Minibinder mutations against Arp2/3 complex subunit 5

The target was actin-related protein 2/3 complex subunit 5 from Basidiomycota.

Target sequence: MSEYAFRKIDIDALDEDVLLPSDLFDPDPRGPDGALADAKRKSTDVRNLVSKGDIAGALNSILTDPPYGDGVDEAKKLTTSALLLILNSTRAAEIPGILKGLGPDQQDHLMAYLYKGMAALGHGQDVSGSVLLTWHEKLTEVAGVGCIVRVMTDRRIL

Starting binder: GKRVYIHSFMSKGRLLALLTFQADKLPTEDEAKEILSPYGNFEIIASKRFKVDGKKIALFLARNLEKNGKPKILQQQ

Folding the sequences together gives this model.
């Protein structure tokens, strides 16, 4: 019997072979309307903070209580779009300092968003693989390889 | 030790993969494609090499040029 120290392949089940989310995940406690209202507020806040150059504030907002639950797809789209805007608007030299200001849960949420962004490449999203890998590199340097493992084994879907 | 993580994504019928290597000797792009070759014909669309606490890490973001690739769970220690 072969044993693996770590196991991960993430199947991105967009439009194919997906177990119903309700079989795997709890609903968002905010409900669909609450999660959407929160996502709209955060999206507006992010645009304002980015325009002022406050990337740390924008990340702190979008990475707090992100929408993992079933039935909140519009909230997920809004928060993903806002997150990608932040990634595209940040100078590489600023990234390490910003990441050190995030809590451990926020660092894991950010890593999950990076993988979501990678899955969206080629779908007309305004982000490049190079930007995503730069953030992945810097986040791994700050948070350690354990962040990768935790996100790999987290079955929740942003 | 040597550790390898593979994330895969199915997007519009194409497999994307992120390979993360932590090892004393990091693979080349050709070696990374070779690791993925049982699963498809991959191109490397981005890569990074860096260190964490003196340990070398390489990232390879790859896209299968063939539609209809199906991912399998892959892990290495």
């Amino acid at each position: 019997m072969s044993e693996y120290a770590f196991r991960k392949i993430d199947i991105d089940a967009l439009d194919e072979d997906v177990l119903l989310p309700s079989d795997l995940f709890d609903p968002d406690p905010r409900g669909p309307d609450g999660a959407l209202a929160d996502a709209k507020r955060k999206s507006t806040d992010v645009r304002n903070l980015v325009s002022k150059g406050d990337i740390a504030g924008a990340l702190n907002s979008i990475l707090t209580d992100p929408p993992y639950g079933d039935g909140v797809d519009e909230a997920k789209k809004l928060t993903t779009s806002a997150l990608l805007l932040i990634l595209n608007s940040t100078r590489a030299a600023e990234i390490p300092g910003i990441l050190k200001g995030l809590g451990p849960d926020q660092q894991d949420h950010l890593m999950a968003y990076l993988y979501k962004g990678m899955a969206a490449l080629g779908h007309g999203q305004d982000v490049s693989g190079s930007v995503l890998l730069t953030w992945h590199e810097k986040l791994t340097e700050v948070a350690g390889v354990g962040c990768i493992v935790r996100v790999m084994t987290d079955r929740r879907i942003l | 030790g040597k550790r390898v993580y593979i994330h895969s994504f199915m997007s519009k019928g194409r497999l994307l993969a992120l390979l993360t290597f932590q090892a004393d000797k990091l693979p080349t792009e050709d070696e990374a494609k070779e690791i993925l070759s049982p699963y498809g014909n991959f191109e490397i669309i981005a890569s990074k090499r860096f260190k964490v606490d003196g340990k070398k890490i390489a990232l390879f973001l790859a896209r299968n040029l063939e539609k209809n690739g199906k991912p399998k769970i892959l892990q290495q220690q």

Nothing was measured: all structures and binding effects below came from computational prediction.

1. F50I likely made the binder looser than the starting design. It replaced an aromatic ring on strand 3 with a smaller, branched side chain. Neither version docked convincingly, so no contact could explain the difference, and Phe50 stayed.

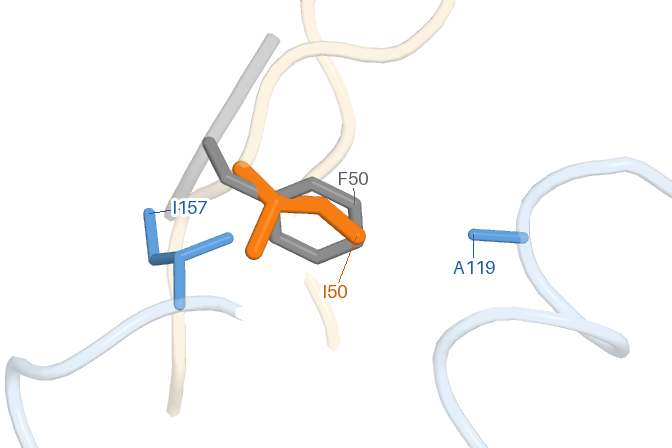
F50I near target Ala119 and Ile157, with the old side chain in gray, the new one in orange and target residues in blue. In every panel, a dashed line is a polar contact in that particular model; the description keeps to bonds found in a majority of the models.

2. T20I, if tested, should come out ahead of the starting design. The binder now took up a defined pose, with Ile20 on strand 2 resting against target Ile148. Trading a hydroxyl for hydrocarbon probably suited this nonpolar partner. The mutant became the working design.

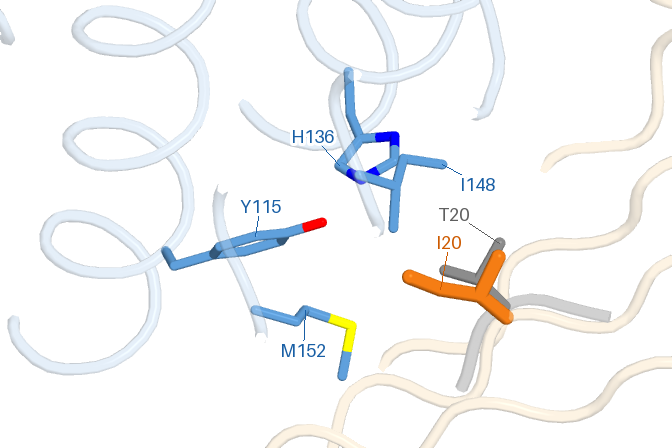
T20I with target Tyr115, His136, Ile148 and Met152.

3. With Y39I+K72F, the binder was predicted to bind worse than the working design. Neither Tyr39 on its first helix nor Lys72 on its second had touched the target consistently, yet the docking became uncertain. The contacts offered no explanation, and the pair was dropped.

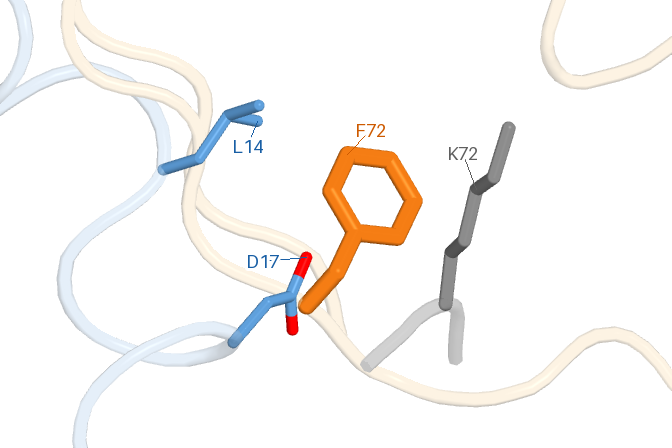
K72F with target Leu14 and Asp17.

4. Against the working design, the I20V+Q22R mutant lost on predicted affinity. On strand 2, Ile20 had packed against target Ile148 and Gln22 had grazed target Val145; the mutant had no reliable pose. Valine's shorter reach or a charge beside this nonpolar patch could have been responsible. Neither mutation was kept.

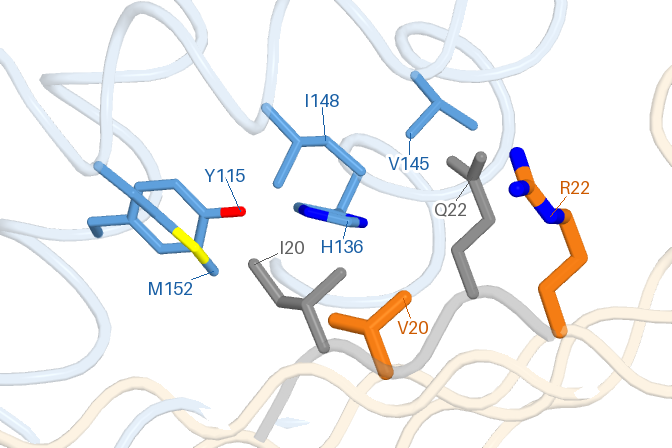
I20V+Q22R with target Tyr115, His136, Val145, Ile148 and Met152.

5. H7K+I57F raised predicted binding over the working design. On strand 1, Lys7 lay against target Tyr115 and Met152, as histidine had. On strand 4, Phe57 packed on target Val145, where isoleucine had only brushed Val145 and Thr140. The binder shifted, bringing its Ile35 onto target Tyr4 and its Ala46 onto target Gly129, while its Phe50 left target Glu141. The larger ring may have filled space better, but the mutations were not separated. Both were carried forward.

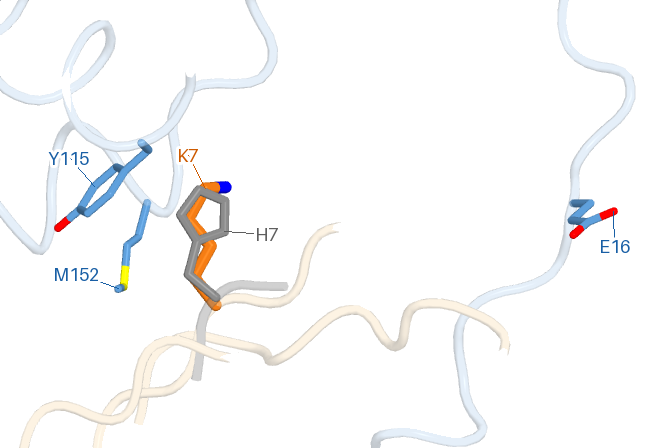
H7K with target Glu16, Tyr115 and Met152.

6. With V4I+P71D, the binder was expected to hold the target about as tightly as the working design did. Ile4 on strand 1 packed against target Phe6 just as valine had, and loop residue Asp71 gave up only proline's faint contact with target Ile11. Neither was adopted.

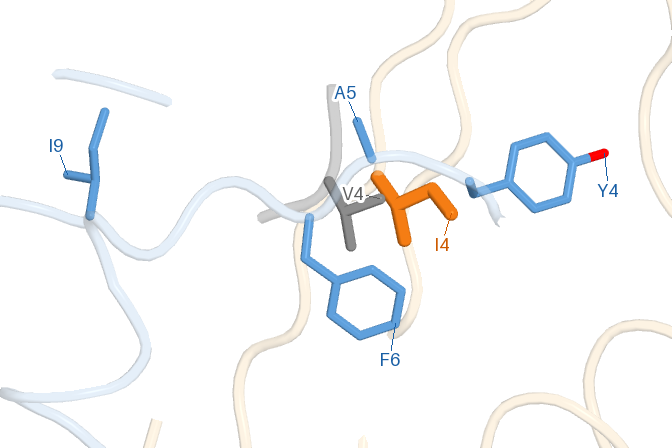
V4I with target Tyr4, Ala5, Phe6 and Ile9.

7. K48W+K72T likely made the binder far looser than the working design. Lys48 on strand 3 had lain along target Leu133, Thr134 and Glu137, forming a salt bridge with the glutamate, while Lys72 had only skimmed target Asp10 and Ile11. The mutant had no dependable pose. Losing the charge pair to a bulky, neutral ring was a plausible cause, though K72T could have contributed. Both lysines stayed.

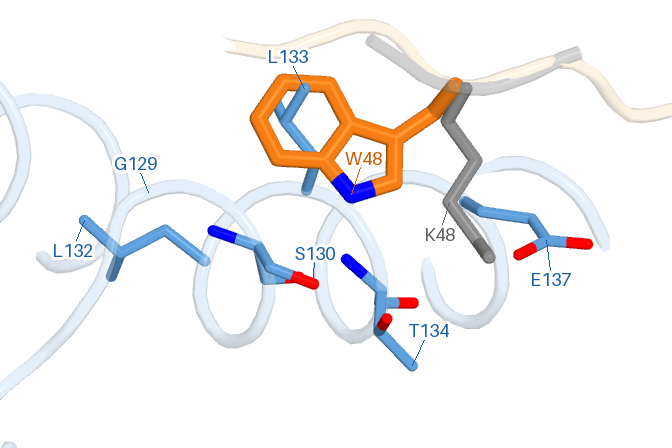
K48W with target Gly129, Ser130, Leu132, Leu133, Thr134 and Glu137.

8. K25L, if tested, should fall far behind the working design. Lys25, in a binder loop, had made only light contact with target Tyr4, and leucine made no lasting contact. The binder shifted, its Lys7 losing target Met152 and its Phe9 losing target Tyr115. Those distant losses may explain the drop, although why the binder moved was unclear. The mutation was discarded.

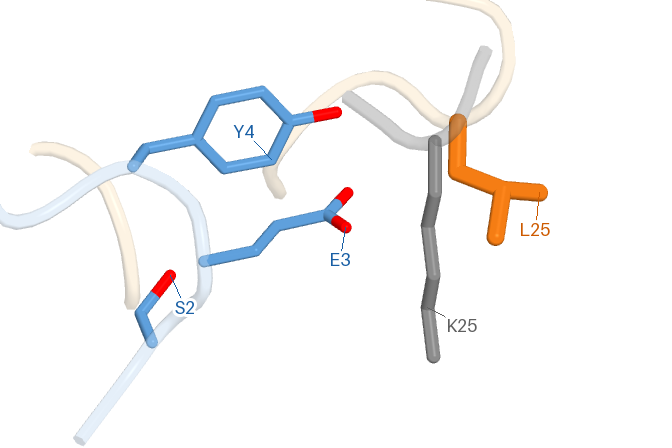
K25L with target Ser2, Glu3 and Tyr4.

9. With K12Y+F50M, the binder was predicted to bind much worse than the working design. Loop residue Lys12 had packed on target Gly122 and His123, hydrogen bonding to the Gly122 backbone and, through its own backbone, to His123. Tyrosine kept only the His123 packing. Met50 touched target Glu137 and Thr140 as phenylalanine had, though a flexible chain might fit less snugly than a ring. The cost could not be assigned to either mutation, and neither was kept.

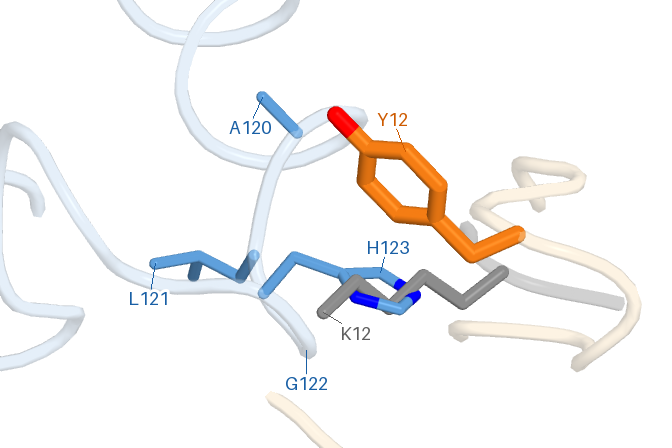
K12Y with target Ala120, Leu121, Gly122 and His123.

10. Against the working design, the K2S+P27L mutant lost heavily on predicted affinity. Binder Lys2 had stretched along target Glu3, Tyr4 and Ala5, hydrogen bonding to the Glu3 backbone; the short serine hardly reached Tyr4. Loop residue Pro27 had also rested on target Tyr4, but leucine did not. A weaker hold on the target's N-terminus probably mattered, and the pair was rejected.

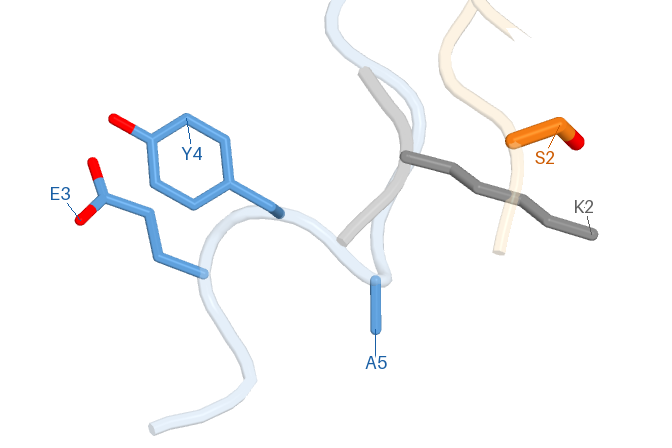
K2S with target Glu3, Tyr4 and Ala5.

11. S11N took predicted binding above that of the working design. Ser11 on strand 1 had hydrogen bonded to target His123 and the Leu121 backbone. Asparagine kept both bonds and also reached the backbone of target Ala119, while binder Tyr5 gained packing on target Val145. The longer amide, both a donor and an acceptor, seemed well suited to this polar backbone. The mutation was carried forward.

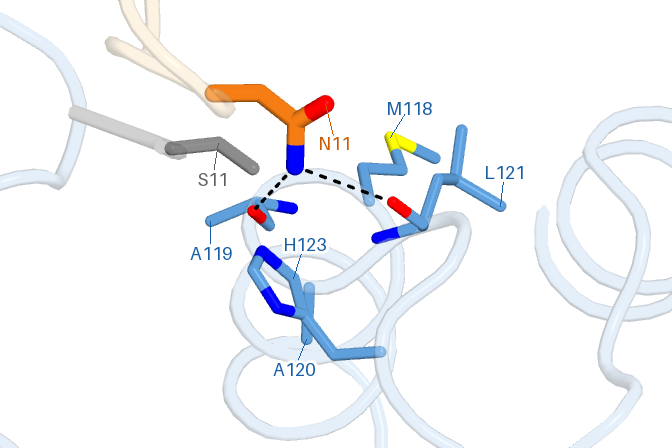
S11N with target Met118, Ala119, Ala120, Leu121 and His123.

12. The S47T binder was expected to bind about as tightly as the working design. The pose moved, but threonine on strand 3 only grazed target Leu133, as serine had. The extra methyl apparently added little, and Ser47 stayed.

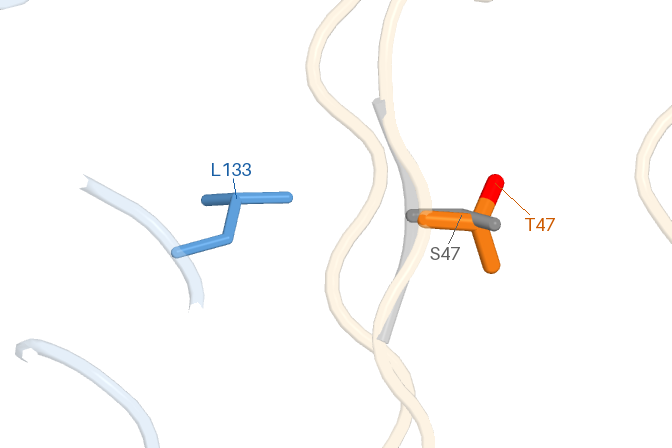
S47T with target Leu133.

13. R49N+Q77P likely made the binder much looser than the working design. Arg49 on strand 3 had been in marginal contact with target Glu137, and the binder's terminal Gln77 had no regular partner, yet the mutant no longer docked reliably. Removing a positive charge near the glutamate might have hurt, but such sparse contacts did not explain so large a loss. Both mutations were dropped.

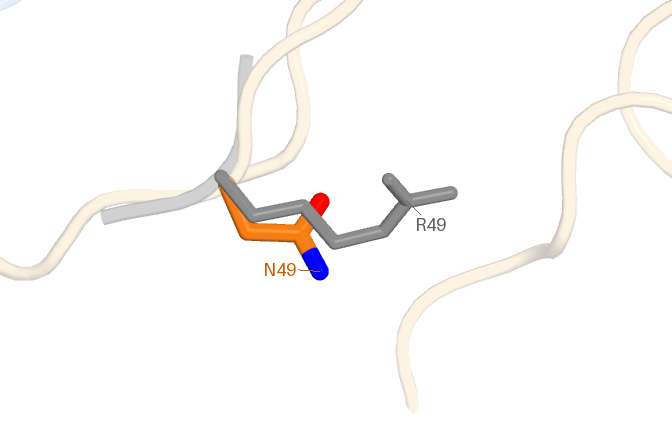
R49N, with no target residue close enough to be drawn.

14. Y5L, if tested, should come out behind the working design. Tyr5 on strand 1 had spanned target Val145, Val149 and Met152. Leucine reached only Met152, and the binder shifted. Covering this nonpolar helix face seemed to take the breadth of a ring, so Tyr5 stayed.

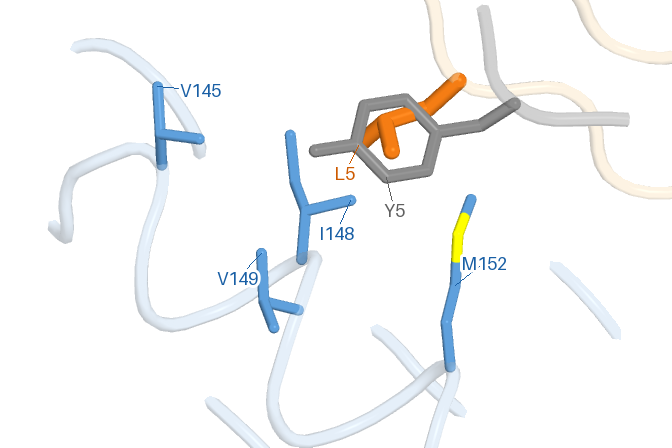
Y5L with target Val145, Ile148, Val149 and Met152.

15. With Q22Y, the binder was predicted to bind about as well as the working design. Tyr22 packed on target Val145, which glutamine had merely brushed. In the shifted pose, binder Phe57 gained target Thr140, but binder Tyr5 lost Val145. The gains and the loss may have cancelled, and the mutation was not kept.

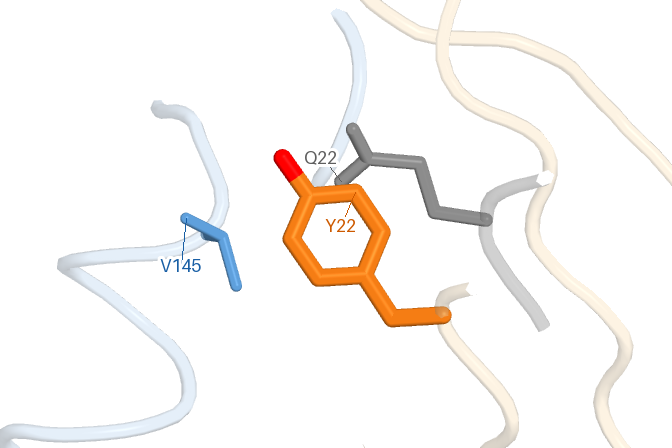
Q22Y with target Val145.

16. Against the working design, the K12D+L16I mutant won on predicted affinity. Asp12 still packed on target His123 but lacked lysine's hydrogen bond to the target Gly122 backbone, so that bond appeared dispensable. Ile16 on strand 2 touched target Met118 and Leu121 as lightly as leucine had. The pose shifted, but the contacts did not account for the gain. Both mutations were carried forward.

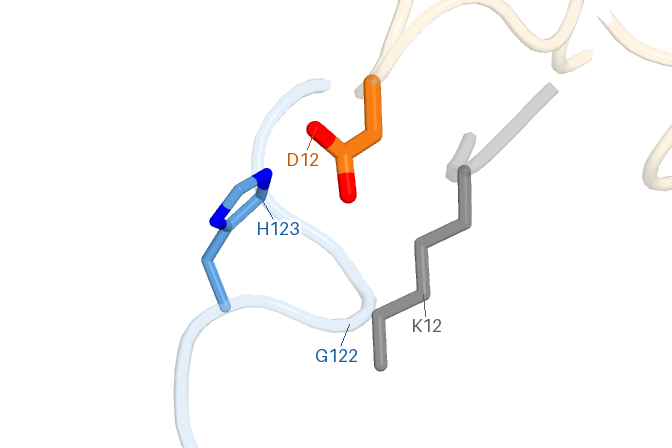
K12D with target Gly122 and His123.

17. V52A+D53K raised predicted binding over the working design. Ala52 on strand 3 kept valine's packing against target Thr140 and Glu141. Lys53, in the following loop, reached target Gly144, where aspartate had had no steady partner, and binder Phe57 gained target Thr140. Reversing the charge near Glu141 may have helped, as may the smaller neighbor. Both were kept.

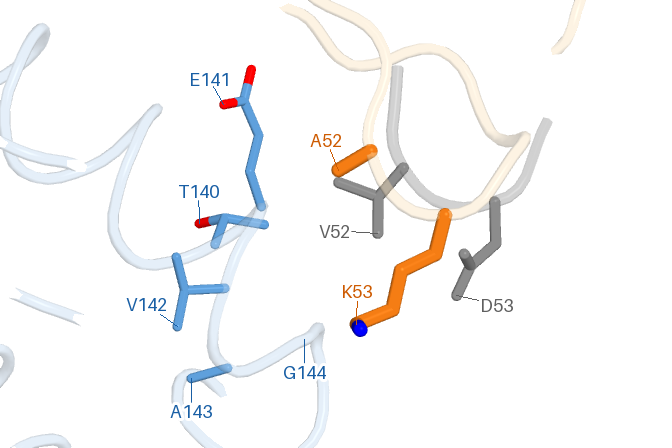
V52A+D53K with target Thr140, Glu141, Val142, Ala143 and Gly144.

18. The K48R binder was expected to bind about as tightly as the working design. Arginine retained the salt bridge to target Glu137 and the packing on Leu133, and added hydrogen bonds to target Ser130 and Thr134. Binder Leu59 gained target Glu137, while binder Ala46 lost target Gly129. The extra bonds brought no clear benefit, suggesting that either long cation served, and Lys48 stayed.

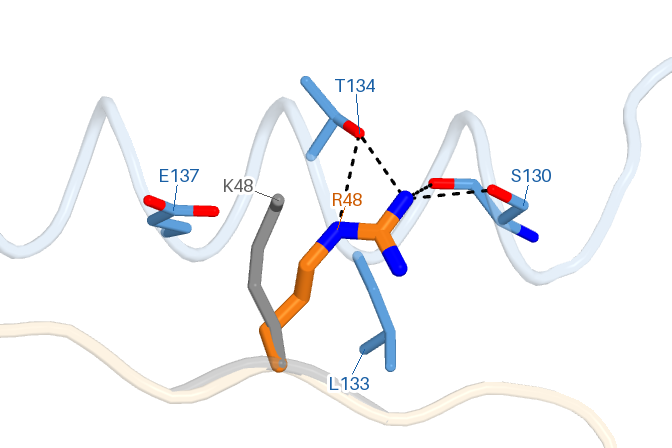
K48R with target Ser130, Leu133, Thr134 and Glu137.

The best design carried H7K+S11N+K12D+L16I+T20I+V52A+D53K+I57F. It had a confidently modelled interface and was predicted to bind far better than the starting design.

Final binder: GKRVYIKSFMNDGRLIALLIFQADKLPTEDEAKEILSPYGNFEIIASKRFKAKGKKFALFLARNLEKNGKPKILQQQ

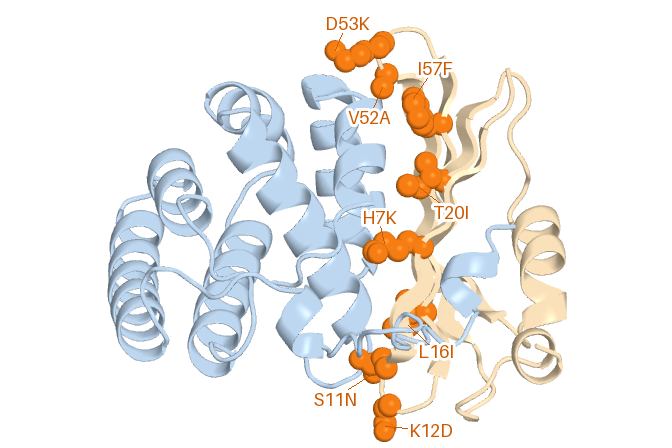
The final complex, with the target in pale blue, the binder in pale orange and side chains that differ from the start as orange spheres.

The predictions favored a largely nonpolar sheet laid across the target's helices. Binder Ile20 met target Ile148, and the aromatic Tyr5 and Phe57 shared target Val145, with Tyr5 extending to Val149 and Met152. The long Lys7, along with Phe9 and Leu18, covered target Tyr115. Binder Ile16, Leu59 and Leu61 added packing around target Leu121 and Leu133, and Phe50 and Ala52 lay against target Thr140. Several of these positions were never varied, so their roles rested on the model's contacts alone.

At the edges, the predictions favored an amide at binder position 11 for target His123 and the Ala119 backbone, and lysine or arginine at 48 for target Glu137. Asp12 and Lys53 also fitted, though each arrived with a second mutation. The models argued against leucine at binder positions 5 and 25 and, less directly, against shortening Ile20 or Lys2, replacing Phe50 or Pro27, or removing the charge at 48 or 49. Extra contacts alone, as with Tyr22 and Arg48, did not ensure better predicted binding.